Substitutions in a minibinder against Arabidopsis glutaredoxin-S14

The target was chloroplastic monothiol glutaredoxin-S14 from Arabidopsis thaliana.

Target sequence: ASALTPQLKDTLEKLVNSEKVVLFMKGTRDFPMCGFSNTVVQILKNLNVPFEDVNILENEMLRQGLKEYSNWPTFPQLYIGGEFFGGCDITLEAFKTGELQEEVEKAMCS

Starting binder sequence: SEEDLSPEEKQFVPDKQLLQVQLRLMKIQIKKAVFAAAERNGIGDEEAERITKATVDAKEAEAYAALYAR

The two are predicted to dock like this:
Amino acid sequence: ASALTPQLKDTLEKLVNSEKVVLFMKGTRDFPMCGFSNTVVQILKNLNVPFEDVNILENEMLRQGLKEYSNWPTFPQLYIGGEFFGGCDITLEAFKTGELQEEVEKAMCS
Amino acid sequence: SEEDLSPEEKQFVPDKQLLQVQLRLMKIQIKKAVFAAAERNGIGDEEAERITKATVDAKEAEAYAALYAR
Repeated sequence: ASALTPQLKDTLEKLVNSEKVVLFMKGTRDFPMCGFSNTVVQILKNLNVPFEDVNILENEMLRQGLKEYSNWPTFPQLYIGGEFFGGCDITLEAFKTGELQEEVEKAMCS
Repeated sequence: SEEDLSPEEKQFVPDKQLLQVQLRLMKIQIKKAVFAAAERNGIGDEEAERITKATVDAKEAEAYAALYAR
């Protein structure tokens, strides 16, 4: 059966909208537990972006539900303005081009 | 340990996991509200963190008590 029950989906919708930038990651912002998660944390810190970090290793239902919710199989998963933005590679490329900065600025002004 | 759980206890685990996700959301919401009030009242971040933790701990205890009473 799907890990993404109606109750979990409702909770995830609220969770991704709980702050303007939400990062689902392995570990925490102070103790990332994989290099990909660490990379996104460092990018966000470099840009002085306020964000909420959520450690998906603490809850397997959350981990599996987010894969279905985002339709993306890996972590980290970055949400900006309540919308799935991407994982590490997408975030890093957007950082290099300036697109990430624009998307974050747009979310902060709304 | 969890590996020695009875069939009833094993069915209880998914309810607990969903509650934990809901409580994570609640923690974010409480922190946001407490820090907004702290800013308005000139309360420092350290005290705001203590208030947040106390509030979250109380709510978590209530939620788990309700879950285990089922």

All structures and outcomes below were predicted computationally, and none was tested by experiment.

The first variant, L18→Y, replaced a leucine in the binder's first helix that lay against target Q7 and L8. Following this substitution, the predicted complex was far less stable, and the starting design remained the template. The variant could not be placed reliably on the target, so a poor fit of the rigid phenol ring was only a possible explanation.

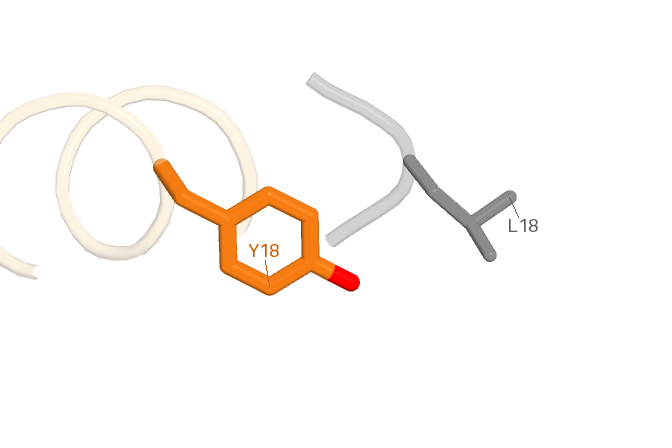
L18→Y, with the old binder overlaid on the new pose, the old side chain gray and the new one orange; target residues, blue in close-ups, are too distant to appear here. Throughout, dashed lines are the polar contacts of just the one model drawn; only those that persist from model to model count as bonds in the text.

In E2→F + Q20→E + R24→I, binder loop residue E2 had no lasting contact, Q20 hydrogen-bonded to target N59, and R24 engaged target E52 by a salt bridge, the D53 backbone by a hydrogen bond and V54 by packing. This variant's predicted engagement with the target intensified, and it became the template. F2 stayed free, E20 kept the bond to N59, and I24 rested on target L15 and V54. Nonpolar packing may have outweighed the lost polar contacts, although this variant did not separate the substitutions.

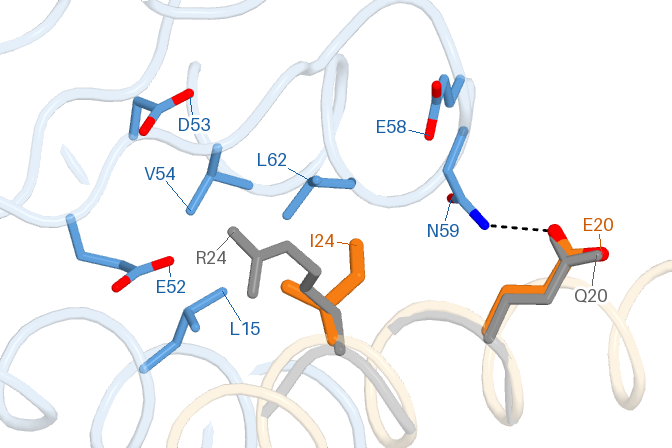
R24→I and Q20→E, with target L15, E52, D53, V54 and N59.

I28→L altered a first-helix residue touching target S18 and E52. With it, the binder ranked below the template in predicted binding. L28 kept both partners and binder L25 reached target T11, but binder Q17 and K32 lost their hydrogen bonds to the backbones of target M61 and S18, and K32 left target E19. Moving the side-chain branch may have shifted how the helix sat.

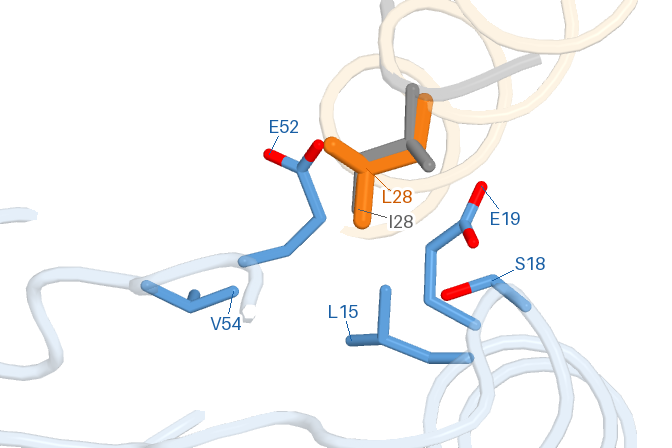
I28→L, with target S18, E19 and E52.

L18→M replaced the leucine that now contacted target Q7, L8 and M61. The modelled complex seemed about as tightly bound, and the template was kept. Methionine retained these partners and added target T11, while binder Q17 lost its bond to the M61 backbone. A flexible nonpolar chain apparently filled the site about as well as leucine.

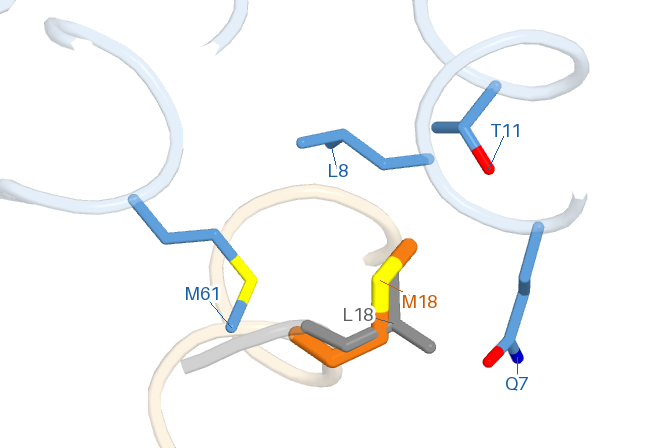
L18→M, with target Q7, L8, T11 and M61.

E20→K reversed the charge of a residue hydrogen-bonded to target N59. Following the change, the computed complex was slightly less stable. Lysine only grazed N59, binder I24 left target L15, and binder Q17 and K32 lost their bonds to the target backbone. Lysine cannot accept a hydrogen bond through its charged tip, which may have made it a poorer partner for the asparagine.

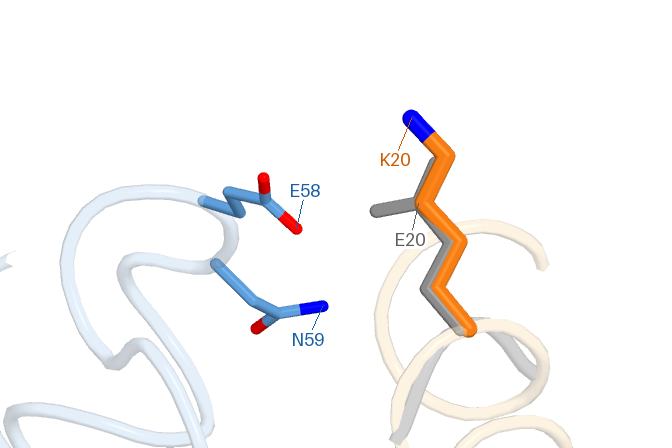
E20→K, with target E58 and N59.

E20→Q returned the same N59-bonded position to its original amide. The variant's predicted engagement intensified slightly, and it became the template. The hydrogen bond persisted and binder I24 lost contact with target L15, so the contacts did not explain the gain. The comparison did imply that the earlier improvement came from E2→F, R24→I or both.

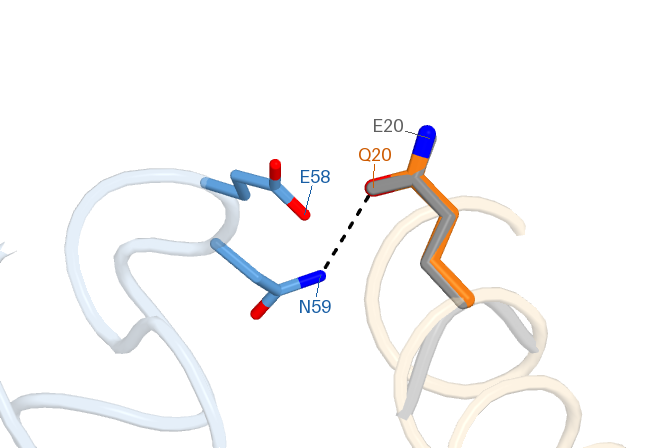
E20→Q, with target E58 and N59.

L18→W put a large aromatic residue where leucine had met target Q7, L8 and M61. With it, the binder was predicted to rank below the template. Tryptophan kept those contacts and added target T11, binder Q22 bonded to T11, and binder I24 regained target L15, but binder V21 parted from target L8. The ring may have disturbed neighboring packing. Size alone could not explain this position, since the smaller tyrosine had caused a larger drop on an earlier template.

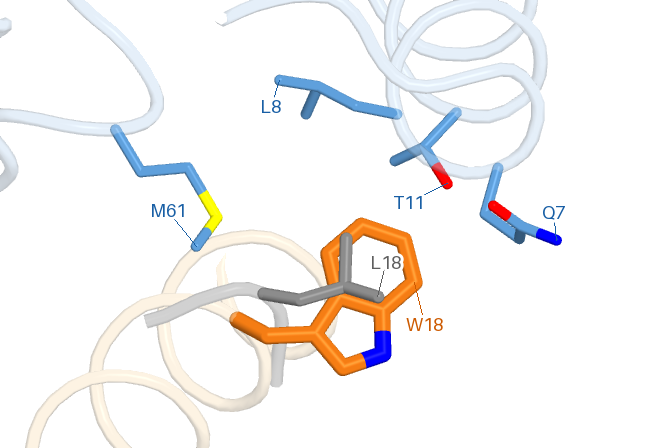
L18→W, with target Q7, L8, T11 and M61.

Q17→L + Q20→Y + L25→V changed three first-helix residues. Q17 had lain against target M61 and bonded through its backbone to target N59, Q20 had also bonded to N59, and L25 had covered target K14 and L15. The modelled complex seemed more loosely bound. L17 and V25 kept their predecessors' partners, while Y20 leaned on target E58 and N59 and moved its hydrogen bond to E58. Binder V21 and I24 gained contacts with target T11 and L15, respectively. The lost amides or the shorter chain at position 25 could each have contributed.

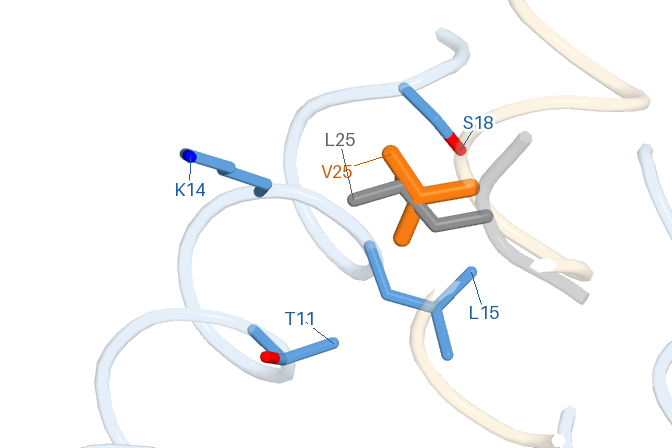
L25→V, with target T11, K14, L15 and S18.

S1→D + F2→E + V13→E placed acidic residues at two loop positions and one helical position, none in lasting contact with the target. Following these substitutions, the predicted complex was about equally stable, and the template stood. The new residues also stayed clear of the target, although binder Q17 added hydrogen bonds to target N59 and the E60 backbone, and binder L25 reached target T11. F2 thus appeared dispensable, which pointed to R24→I as the source of the earlier gain without isolating it.

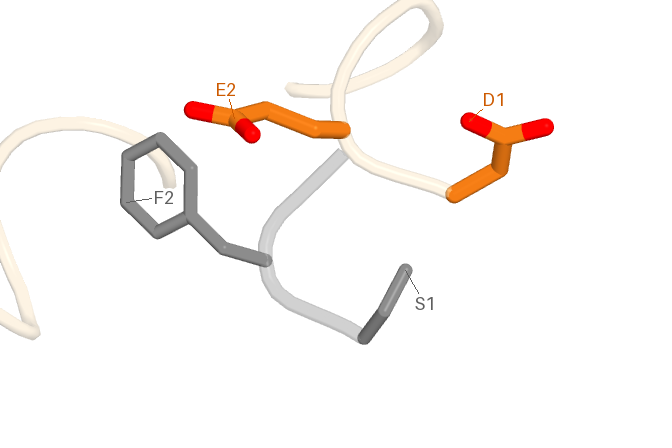
S1→D and F2→E, with the old binder overlaid on the new pose and no target residue near enough to draw.

Q17→L alone replaced the glutamine that touched target M61 and bonded through its backbone to target N59. This variant's computed engagement faded. Leucine preserved both contacts, leaving no visible cause. Glutamine's side chain had formed hydrogen bonds with this part of the target in some other models, so losing that capacity may have mattered. This substitution could also have accounted for the decline of Q17→L + Q20→Y + L25→V.

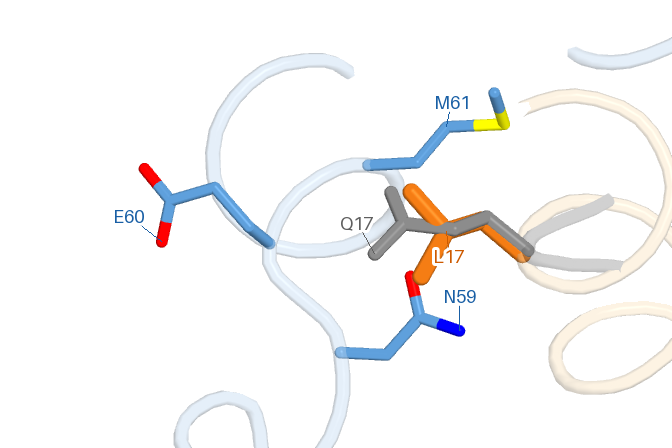
Q17→L, with target N59, E60 and M61.

In L18→V + V21→L + Q22→Y, the old L18 had contacted target Q7, L8 and M61, V21 had sat against target L8 and L62, and Q22 had just brushed target T11. With these substitutions, the binder ranked far below the template in predicted binding. V18 reached only M61, L21 touched T11 and L62, and Y22 hydrogen-bonded to Q7. Binder Q17 left M61 and Q20 lost its bond to target N59, although binder K32 gained a salt bridge to target E19. Uncovering L8 was a plausible cost, but no single substitution could be blamed.

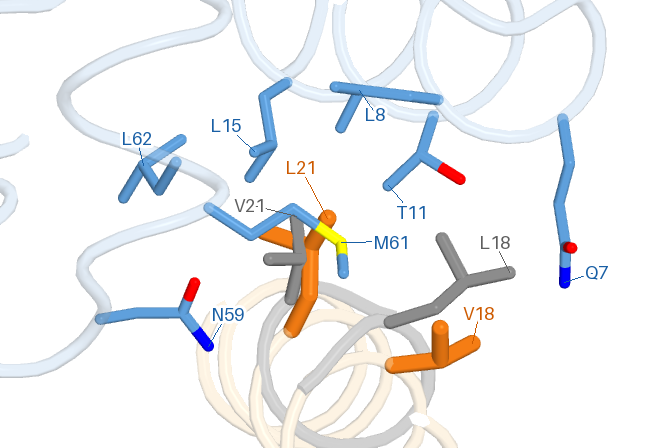
V21→L and L18→V, with target Q7, L8, T11, M61 and L62.

F12→M + V13→L + F35→Y altered first-helix residues that had no persistent target contacts. The modelled complex seemed about as tightly bound, and the template was retained. The replacements made no lasting contacts either, consistent with positions outside the interface.

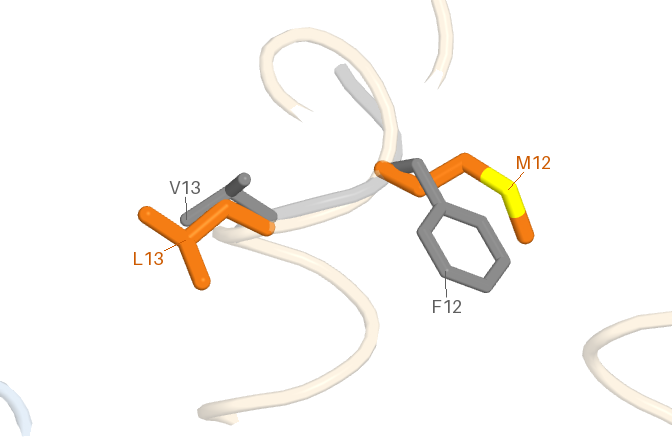
F12→M and V13→L, with no target residue near enough to draw.

L25→F enlarged the residue lying over target K14 and L15. Following it, the complex was predicted to be about equally stable, and leucine was kept. Phenylalanine held both contacts and extended to target S18, while binder V21 and I24 picked up target T11 and L15. The site seemed to have room for a ring without rewarding the added contact.

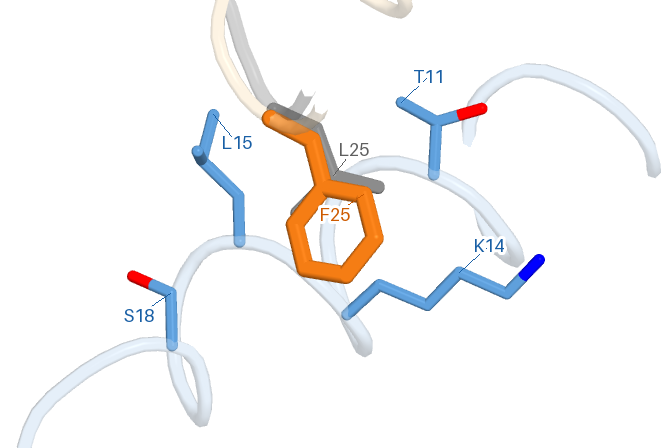
L25→F, with target T11, K14, L15 and S18.

V21→N + L25→Q + I28→N put amides along one helix face, where V21 had met target L8 and L62, L25 had met K14 and L15, and I28 had met S18 and E52. The variant's predicted engagement faded sharply. The binder adopted a different pose in which none of the new residues held a steady contact. The nonpolar stripe probably anchored the helix as a group, since amides are costly to bury without hydrogen-bond partners.

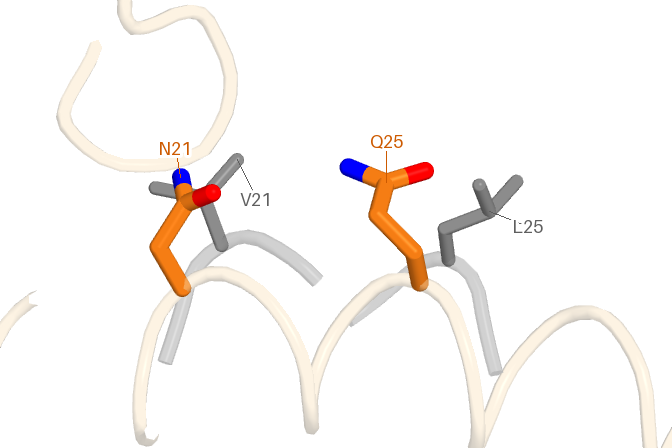
V21→N and L25→Q, with the old binder overlaid on the new pose and no target residue near enough to draw.

P14→L replaced a first-helix proline that only skimmed target M61. With it, the binder ranked above the template in predicted binding, and the substitution was carried forward. L14 settled against M61, joining binder Q17 and L18 around that side chain. Better burial of the methionine was a likely reason, and removing proline may also have favored the helix.

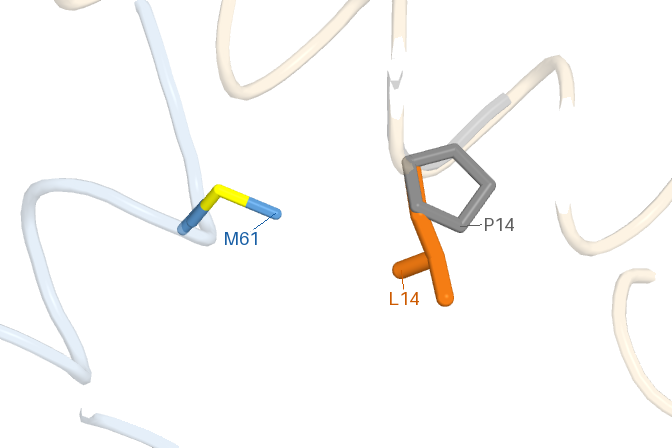
P14→L, with target M61.

This last variant was the best overall. It differed from the start by E2→F + P14→L + R24→I, ranked far above it in predicted binding, and had a confidently modelled interface.

Final binder sequence: SFEDLSPEEKQFVLDKQLLQVQLILMKIQIKKAVFAAAERNGIGDEEAERITKATVDAKEAEAYAALYAR

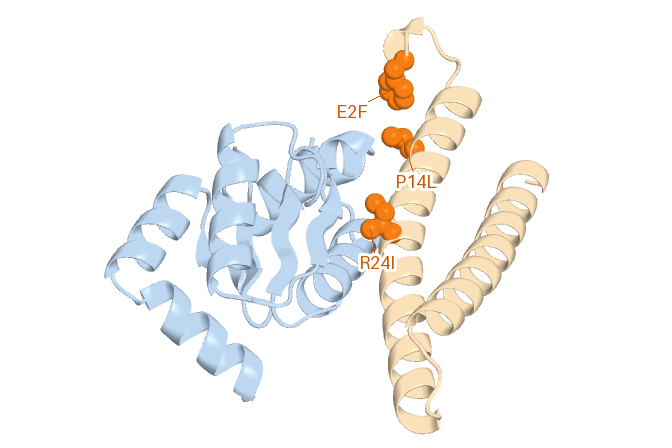
The final complex, with the target pale blue, the binder pale orange and the side chains that differ from the start as orange spheres.

Overall, the predictions favored a binder helix presenting a nonpolar face to target L8, L15, M61 and L62. On the binder, this meant leucine at 14, leucine or methionine at 18, valine at 21 (varied only in combination), leucine or phenylalanine at 25, isoleucine rather than leucine at 28, and probably isoleucine at 24. Glutamines at 17 and 20 were favored beside target N59, and binder K32, which was never varied, bonded to the backbone of target S18. The predictions disfavored tyrosine or tryptophan at 18, leucine at 17, the combined change at 18, 21 and 22, amides across 21, 25 and 28 and, slightly, charge at 20. Changes away from the interface appeared to matter little, and additional contacts did not reliably improve predicted binding.